Student: The target is the ChrR Cupin-like domain-containing protein from Laceyella.

Target sequence: MNRIYLIRRNERDYIQVGSGVSMSYLRKEADEYSLVLKMEPGSRFPMHGHHGGEQIYVVNGRVKIGQFELNEGDYFFTPFNHTQTLETEEGCNLLVCSAKKVDSAHHFSQAETTA

Starting minibinder: MTKEEYKKKYKKHIEKGIKKIEKFAKERNLTVKEKELEGMPEYRFFFIFKPDDDDPDDPIAYALIDLRALEKGLELHVYIRLPDGGPVYRIEVN

A model of the two together, with the target as the first chain:
């Protein structure tokens, strides 16, 4: 459904996905999603890049993703077929959005259509 | 605690959790494969695939068992998540 909508911060519905970790979907379509991942202090969560990968933006707090330390305002991209460990000492809220799958193989097969 | 210590301490809960994941998959004609996690001994993580397709690069769902709940004296749940914005299933392990 293609409609304008607004979700206030206090209207978020969270679903627990692990100890101290919950998700609130902001957009949920067949080929895209956006969610807030809320991580309590001391929590950890495995995240696997799917589709075209996942875009991660630190709304507040701090999070370690694999070997990278991220602070408020930082952006991180988790590529397709890559599993990352998310860890936070002080807690965080992350905006996680799907990335559009790029079909690089079809670019390489472009020559076939001219033959 | 090490992964082996978790496995020994919570053997029955883990077995029941895996059976819930397998039942979920069987009811949907899907298969299950555990994904090893480095540095997260309290977690059991699983990929769920279409039949005869166990490509680790393209699972259609993830399943998670988070054993920290048991250390806190809480009920254990299995979380099954479809990453394309599909439903999240939270299944209690009794």
């Amino acid at each position: 459904m293609n409609r304008i909508y607004l979700i206030r911060r206090n209207e978020r519905d969270y679903i627990q996905v692990g100890s101290g970790v919950s998700m609130s979907y902001l957009r949920k379509e067949a080929d895209e999603y956006s969610l807030v991942l809320k991580m309590e202090p001391g929590s950890r969560f495995p995240m696997h890049g799917h589709h075209g990968g996942e875009q991660i933006y630190v709304v507040n707090g701090r999070v370690k993703i694999g070997q990278f330390e991220l602070n408020e305002g930082d952006y991180f991209f988790t590529p397709f077929n890559h599993t990352q460990t998310l860890e936070t000492e002080e807690g965080c809220n992350l905006l996680v959005c799907s990335a559009k799958k790029v079909d690089s193989a079809h670019h390489f097969s472009q020559a076939e259509t001219t033959a | 605690m090490t992964k082996e210590e978790y496995k020994k301490k919570y053997k029955k809960h883990i077995e029941k959790g895996i059976k819930k994941i397998e039942k979920f998959a069987k009811e949907r004609n899907l298969t299950v494969k555990e994904k090893e996690l480095e540095g997260m001994p309290e977690y059991r993580f699983f990929f769920i695939f279409k039949p005869d397709d166990d490509d680790p690069d393209d699972p259609i769902a993830y399943a998670l068992i988070d054993l920290r709940a048991l250390e806190k004296g809480l009920e254990l749940h299995v979380y099954i998540r479809l990453p394309d914005g599909g439903p999240v299933y939270r299944i209690e392990v009794n």

Tutor: Every structure and outcome here is a computed prediction, not a measurement.

Student: Does mutating the binder's glutamate 36 to aspartate and tyrosine 43 to phenylalanine make the association less stable?

Tutor: No, it is predicted to become more stable, and this candidate becomes the running best. Position 36 has no steady target contact either way. Strand residue 43 loses its hydroxyl and its hydrogen bond to the target's Arg44 backbone, but still lies against Arg44 and Pro46 and adds target Phe45. Neither mutation can be credited separately.

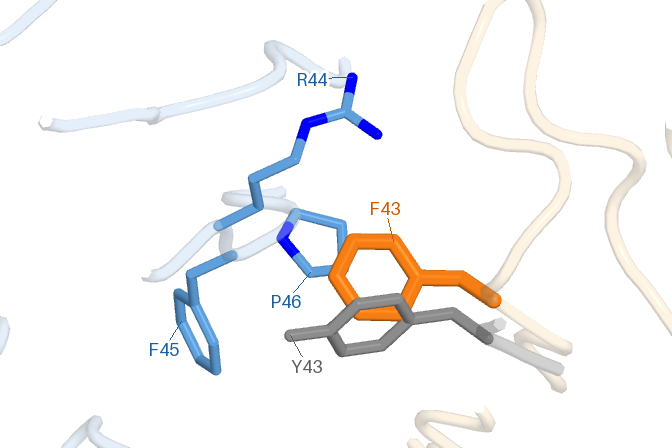
Tyrosine 43 to phenylalanine, with the old side chain gray, the new one orange, and target Arg44, Phe45 and Pro46 blue. In every panel, a dashed line is a polar contact in that particular model; some don't hold up in repeat predictions, and the text doesn't count them.

Student: Is valine 88 to histidine expected to keep, gain or lose binding?

Tutor: Likely to keep it, so the running best stands. In this loop, valine touches target Ile15 and Val17, while histidine reaches only Ile15. A new hydrogen bond from binder Asp58 to target His51 may compensate.

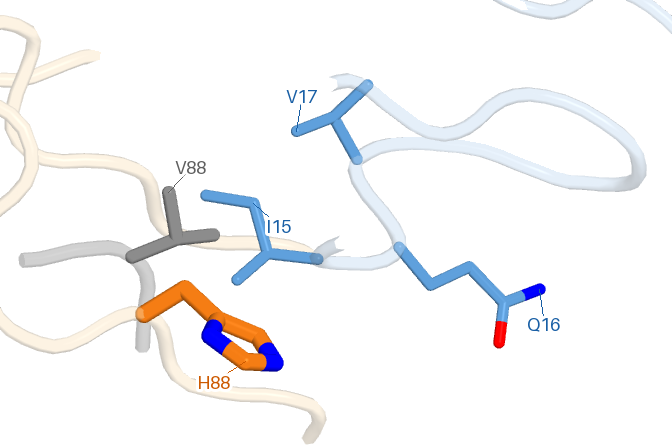
Valine 88 to histidine, beside target Ile15, Gln16 and Val17.

Student: Does the aspartate 57 to serine candidate hold the target more tightly?

Tutor: Seemingly not; its predicted grip stays similar, and Asp57 remains. Serine still touches target Phe80 but gives up the packing and hydrogen bond with Asn81, suggesting that this loop contact is dispensable.

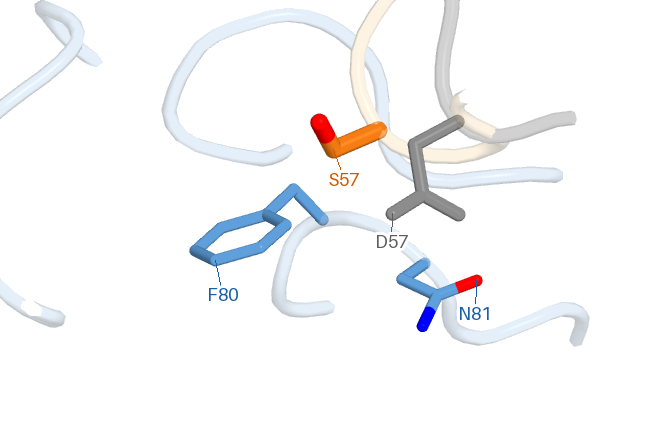
Aspartate 57 to serine, beside target Phe80 and Asn81.

Student: Does methionine 40 to leucine destabilize the association?

Tutor: No, the modelled association becomes more stable, and Leu40 joins the running best. Methionine rests on target Pro46 and Thr85; leucine also reaches Arg44 and Glu87. Its compact, branched shape may seat this loop better against the target's strands. Binder Phe45 also replaces Leu37 against target Thr83, while binder Gly39 loses a backbone hydrogen bond to target Arg44.

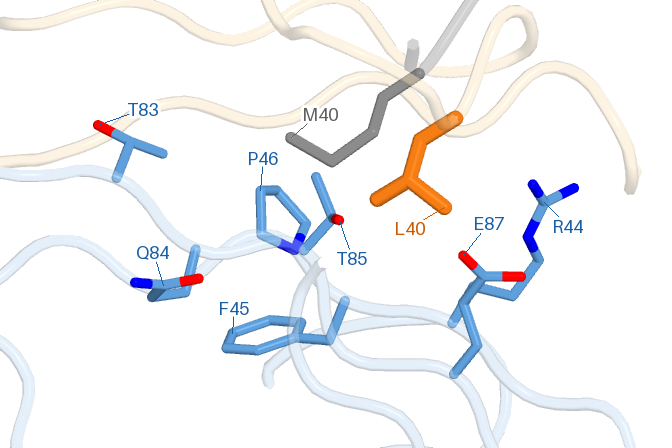
Methionine 40 to leucine, with target Arg44, Pro46, Thr85 and Glu87.

Student: Should I expect arginine 81 to proline to keep, gain or lose binding?

Tutor: A large loss is predicted, so Arg81 stays. Arginine extends from a binder strand onto target Val17, Met23 and Phe45, whereas proline makes no lasting contact. Lacking a backbone amide hydrogen, proline may also disturb the strand.

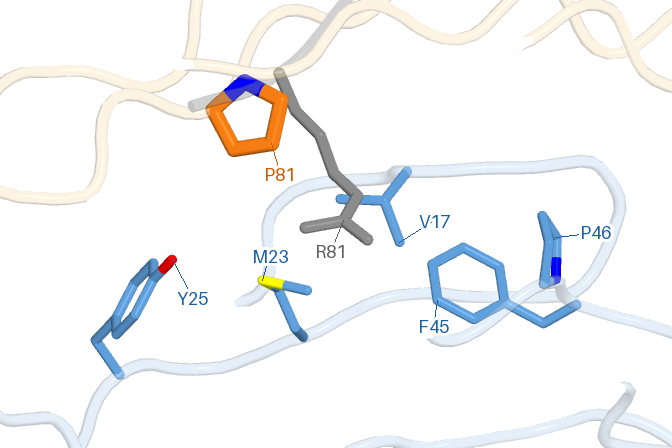
Arginine 81 to proline, with target Val17, Met23 and Phe45.

Student: Does leucine 64 to glutamine give a tighter hold?

Tutor: Seemingly yes, far tighter in the prediction, and Gln64 enters the running best. This strand position keeps its packing against target Phe45 and Pro46 and adds a hydrogen bond to the Val17 backbone. The amide probably satisfies a polar group that leucine cannot. Binder Arg81 also gains a hydrogen bond to the target's Pro46 backbone, and binder Leu40 reaches target Phe45.

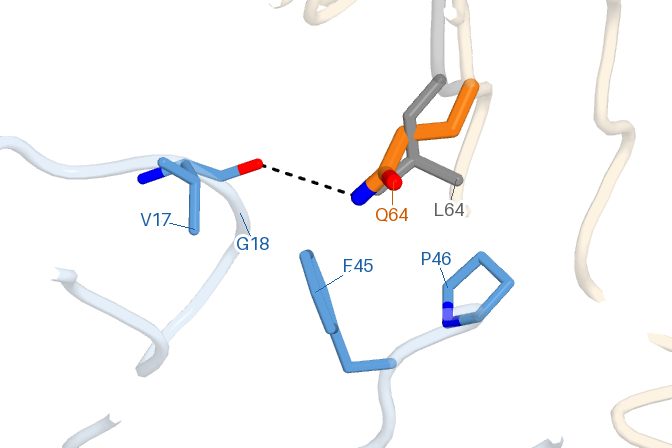
Leucine 64 to glutamine, with target Val17, Phe45 and Pro46.

Student: Does leucine 40 to tyrosine make the complex less stable?

Tutor: Yes, predicted stability falls, so Leu40 stays. Tyrosine still touches target Arg44 and Thr85 and hydrogen-bonds to Glu87, but leaves Phe45 and Pro46. Binder Phe45 and Gln64 lose packing too. The ring may be too bulky to settle where leucine does.

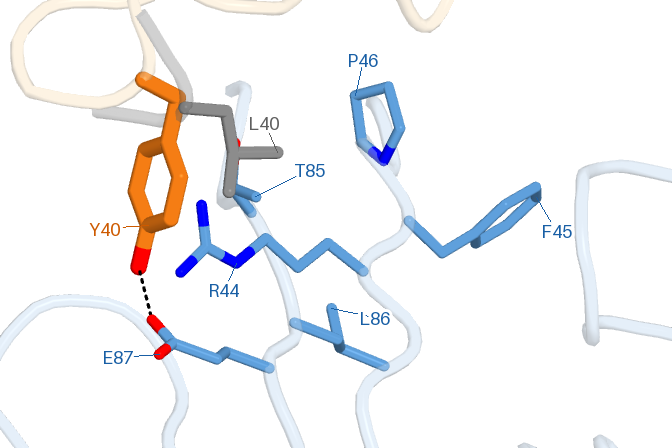
Leucine 40 to tyrosine, with target Arg44, Thr85 and Glu87.

Student: With phenylalanine 43 to tryptophan and glutamine 64 to alanine, is binding likely to be kept, gained or lost?

Tutor: Lost, by a wide predicted margin, and neither is kept. Tryptophan adds contacts with target Gly18 and Phe45 and a hydrogen bond to the Arg44 backbone, but alanine loses all of glutamine's steady contacts. That loss may dominate, though crowding by tryptophan could also contribute.

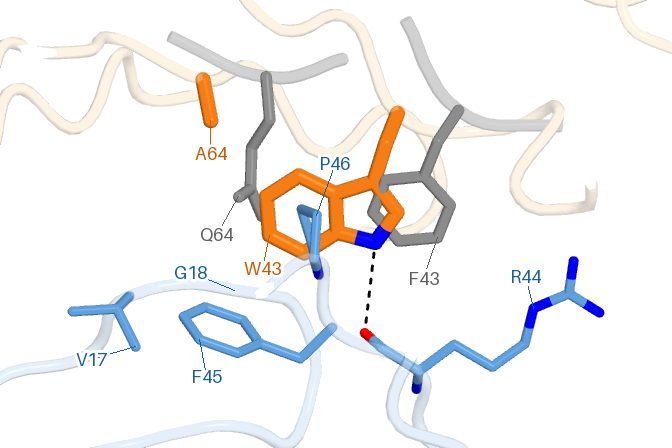
Phenylalanine 43 to tryptophan and glutamine 64 to alanine, with target Val17, Gly18, Arg44 and Pro46.

Student: Do proline 41 to isoleucine and leucine 82 to isoleucine tighten the grip?

Tutor: Seemingly not; the modelled grip loosens greatly, and both are dropped. The original loop residues only graze target Arg44 and Tyr25, respectively, and neither isoleucine makes steady contact. Binder Leu40, Glu42 and Phe45 lose some packing, so proline may shape its loop, but the contacts hardly explain so large a change.

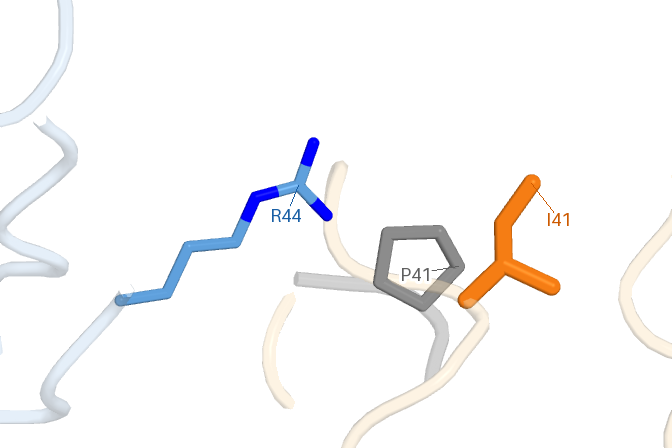
Proline 41 to isoleucine, near target Arg44.

Student: Does aspartate 84 to alanine weaken the association?

Tutor: No, computed stability is about the same, and the running best is unchanged. Aspartate's packing and hydrogen bond with target His51 give way to a bond from alanine's backbone to target Tyr25. This loop seems able to trade partners.

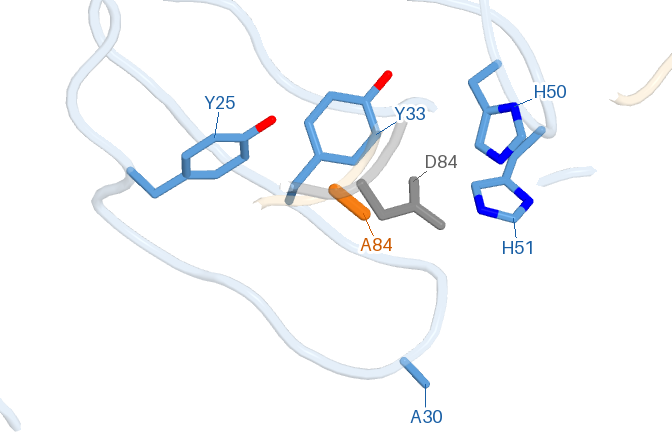
Aspartate 84 to alanine, with target Tyr25 and His51.

Student: What is expected for binding with arginine 68 to aspartate and glycine 85 to tyrosine?

Tutor: A large predicted loss, so neither carries forward. From a binder helix, Arg68 hydrogen-bonds to the target's Gly42 backbone and lies against Arg44 despite their like charges. The short aspartate holds neither. Loop residue 85 keeps its backbone bond to target Tyr25 and adds packing with Tyr33. Losing arginine's reach is a plausible cause, but so is losing glycine's flexibility.

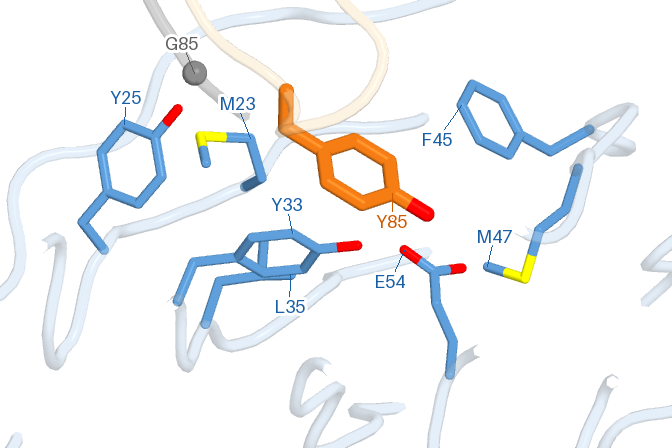
Glycine 85 to tyrosine, with target Tyr25 and Tyr33.

Student: Does the candidate with proline 41 to methionine and valine 88 to proline hold on more tightly?

Tutor: Seemingly not; it is predicted to fare far worse and is set aside. Beforehand, Pro41 brushes target Arg44, and Val88 sits against target Ile15 and Val17. The candidate cannot be placed reliably on the target, so contacts offer no explanation, though removing or adding a proline can reshape a loop.

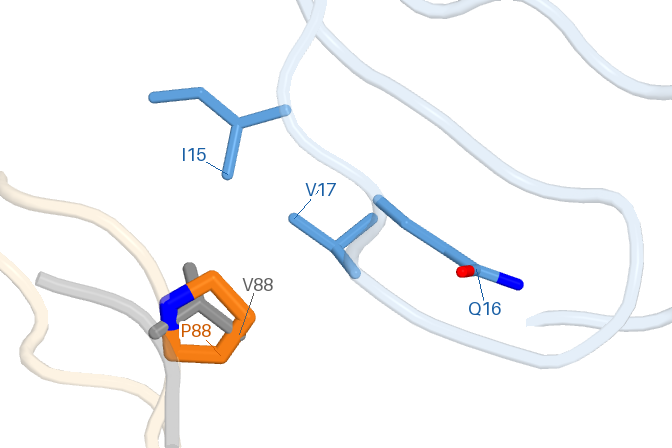
Valine 88 to proline, with target Ile15, Gln16 and Val17.

Student: Does pairing leucine 40 to tyrosine with glutamate 42 to glutamine make the association less stable?

Tutor: Yes, far less stable in the prediction, so both are discarded. Tyrosine again leaves target Phe45 and Pro46. Nearby in the loop, Glu42 forms a salt bridge with target Arg44, which neutral glutamine only skims. Tyrosine alone costs less, suggesting that the charge pairing matters.

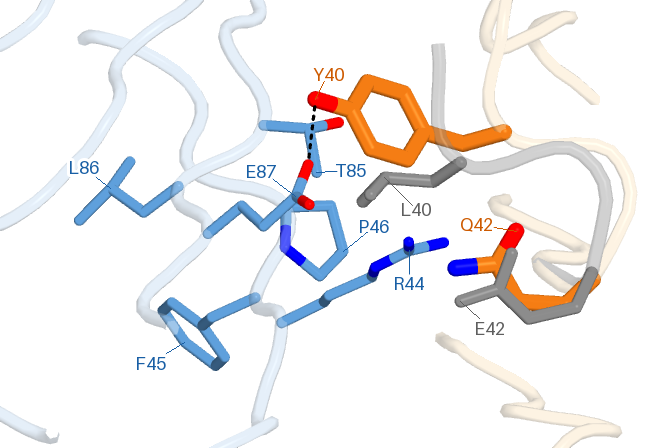
Leucine 40 to tyrosine and glutamate 42 to glutamine, with target Arg44, Thr85 and Glu87.

Student: Would glutamine 64 to leucine with leucine 82 to lysine keep, gain or lose binding?

Tutor: It is expected to lose a great deal, and the running best stands. Leu64 still packs against target Phe45 and Pro46, but the bond to the Val17 backbone disappears, as does binder Arg81's bond to target Pro46. Residue 82 only grazes target Tyr25 either way. Given the earlier gain from glutamine alone, its removal is the likelier cause.

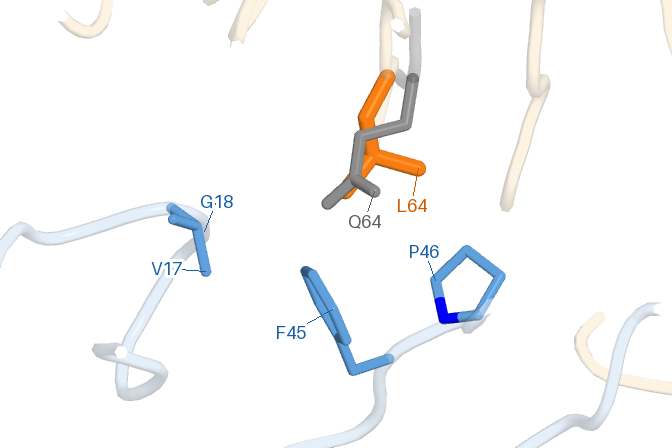
Glutamine 64 to leucine, with target Val17, Phe45 and Pro46.

Student: Is the hold tighter with glutamate 42 to tyrosine and arginine 68 to isoleucine?

Tutor: Seemingly not; the predicted hold is far weaker, and neither is adopted. Both original residues engage target Arg44, and the replacements can supply neither the salt bridge nor arginine's side-chain hydrogen bonds. That reasoning is tentative, because this candidate has no trustworthy placement.

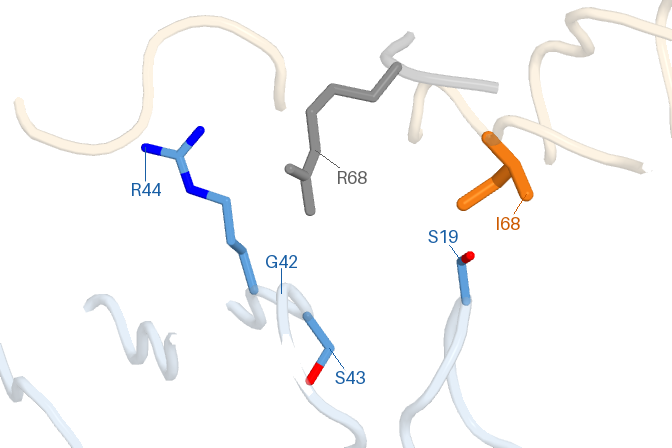
Arginine 68 to isoleucine, laid onto the earlier design's pose, with target Gly42 and Arg44.

Student: Do leucine 82 to valine and aspartate 84 to asparagine destabilize the complex?

Tutor: No, predicted stability is similar, leaving the running best as it is. Valine loses a faint touch on target Tyr25. Asparagine exchanges target His51 for a hydrogen bond to the Glu29 backbone and packing against Tyr33, again suggesting an adaptable loop.

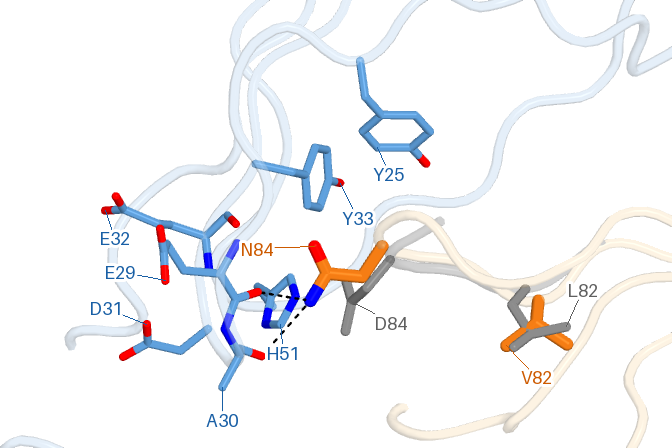
Leucine 82 to valine and aspartate 84 to asparagine, with target Tyr25, Glu29, Tyr33 and His51.

Student: Is phenylalanine 43 to serine expected to keep, gain or lose binding?

Tutor: It is expected to lose binding heavily, so Phe43 stays. The ring covers target Arg44 and Pro46, while little serine makes no steady contact. Binder Gln64 also loses its bond to target Val17, and both it and Leu40 leave target Phe45. The ring probably supports its neighbours as well.

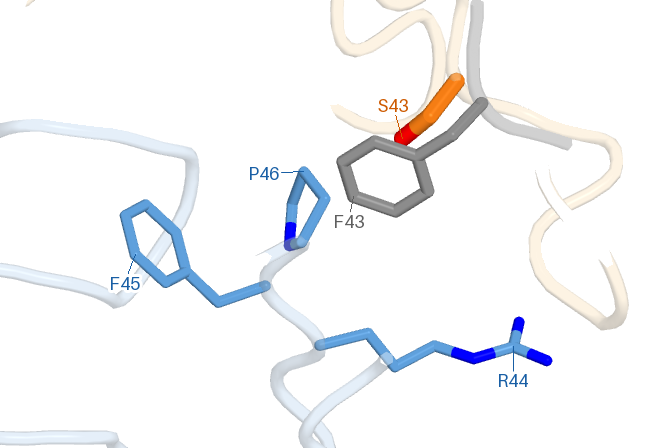
Phenylalanine 43 to serine, with target Arg44, Phe45 and Pro46.

Student: Which design is best overall?

Tutor: The one combining glutamate 36 to aspartate, methionine 40 to leucine, tyrosine 43 to phenylalanine and leucine 64 to glutamine. It is predicted to bind far better than the start, with a confidently modelled interface.

Its sequence: MTKEEYKKKYKKHIEKGIKKIEKFAKERNLTVKEKDLEGLPEFRFFFIFKPDDDDPDDPIAYAQIDLRALEKGLELHVYIRLPDGGPVYRIEVN

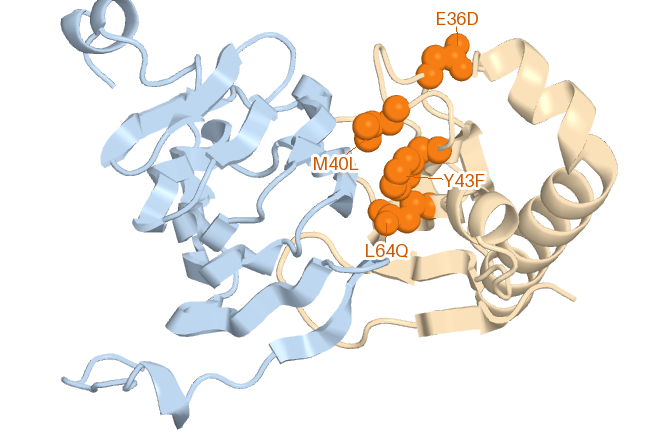
The final complex, with the target pale blue, the binder pale orange and side chains that differ from the start as orange spheres.

Student: What does this target want from a binder?

Tutor: The predictions favor close packing around target Arg44, Phe45 and Pro46, using leucine at binder position 40 and an aromatic ring, here phenylalanine, at 43. At 64 they favor glutamine, which packs while hydrogen-bonding to the target backbone, and at 81 arginine, which does likewise. They also support an acidic residue at 42 and arginine at 68 beside target Arg44, though that evidence comes from paired mutations.

Binder positions 57 and 84 tolerate the replacements tried, and 88 accepts histidine. The predictions argue against bulky tyrosine at 40, a small polar residue at 43, removing the amide at 64 and proline at 81. Less certainly, they also discourage replacing binder Pro41 or putting proline at 88.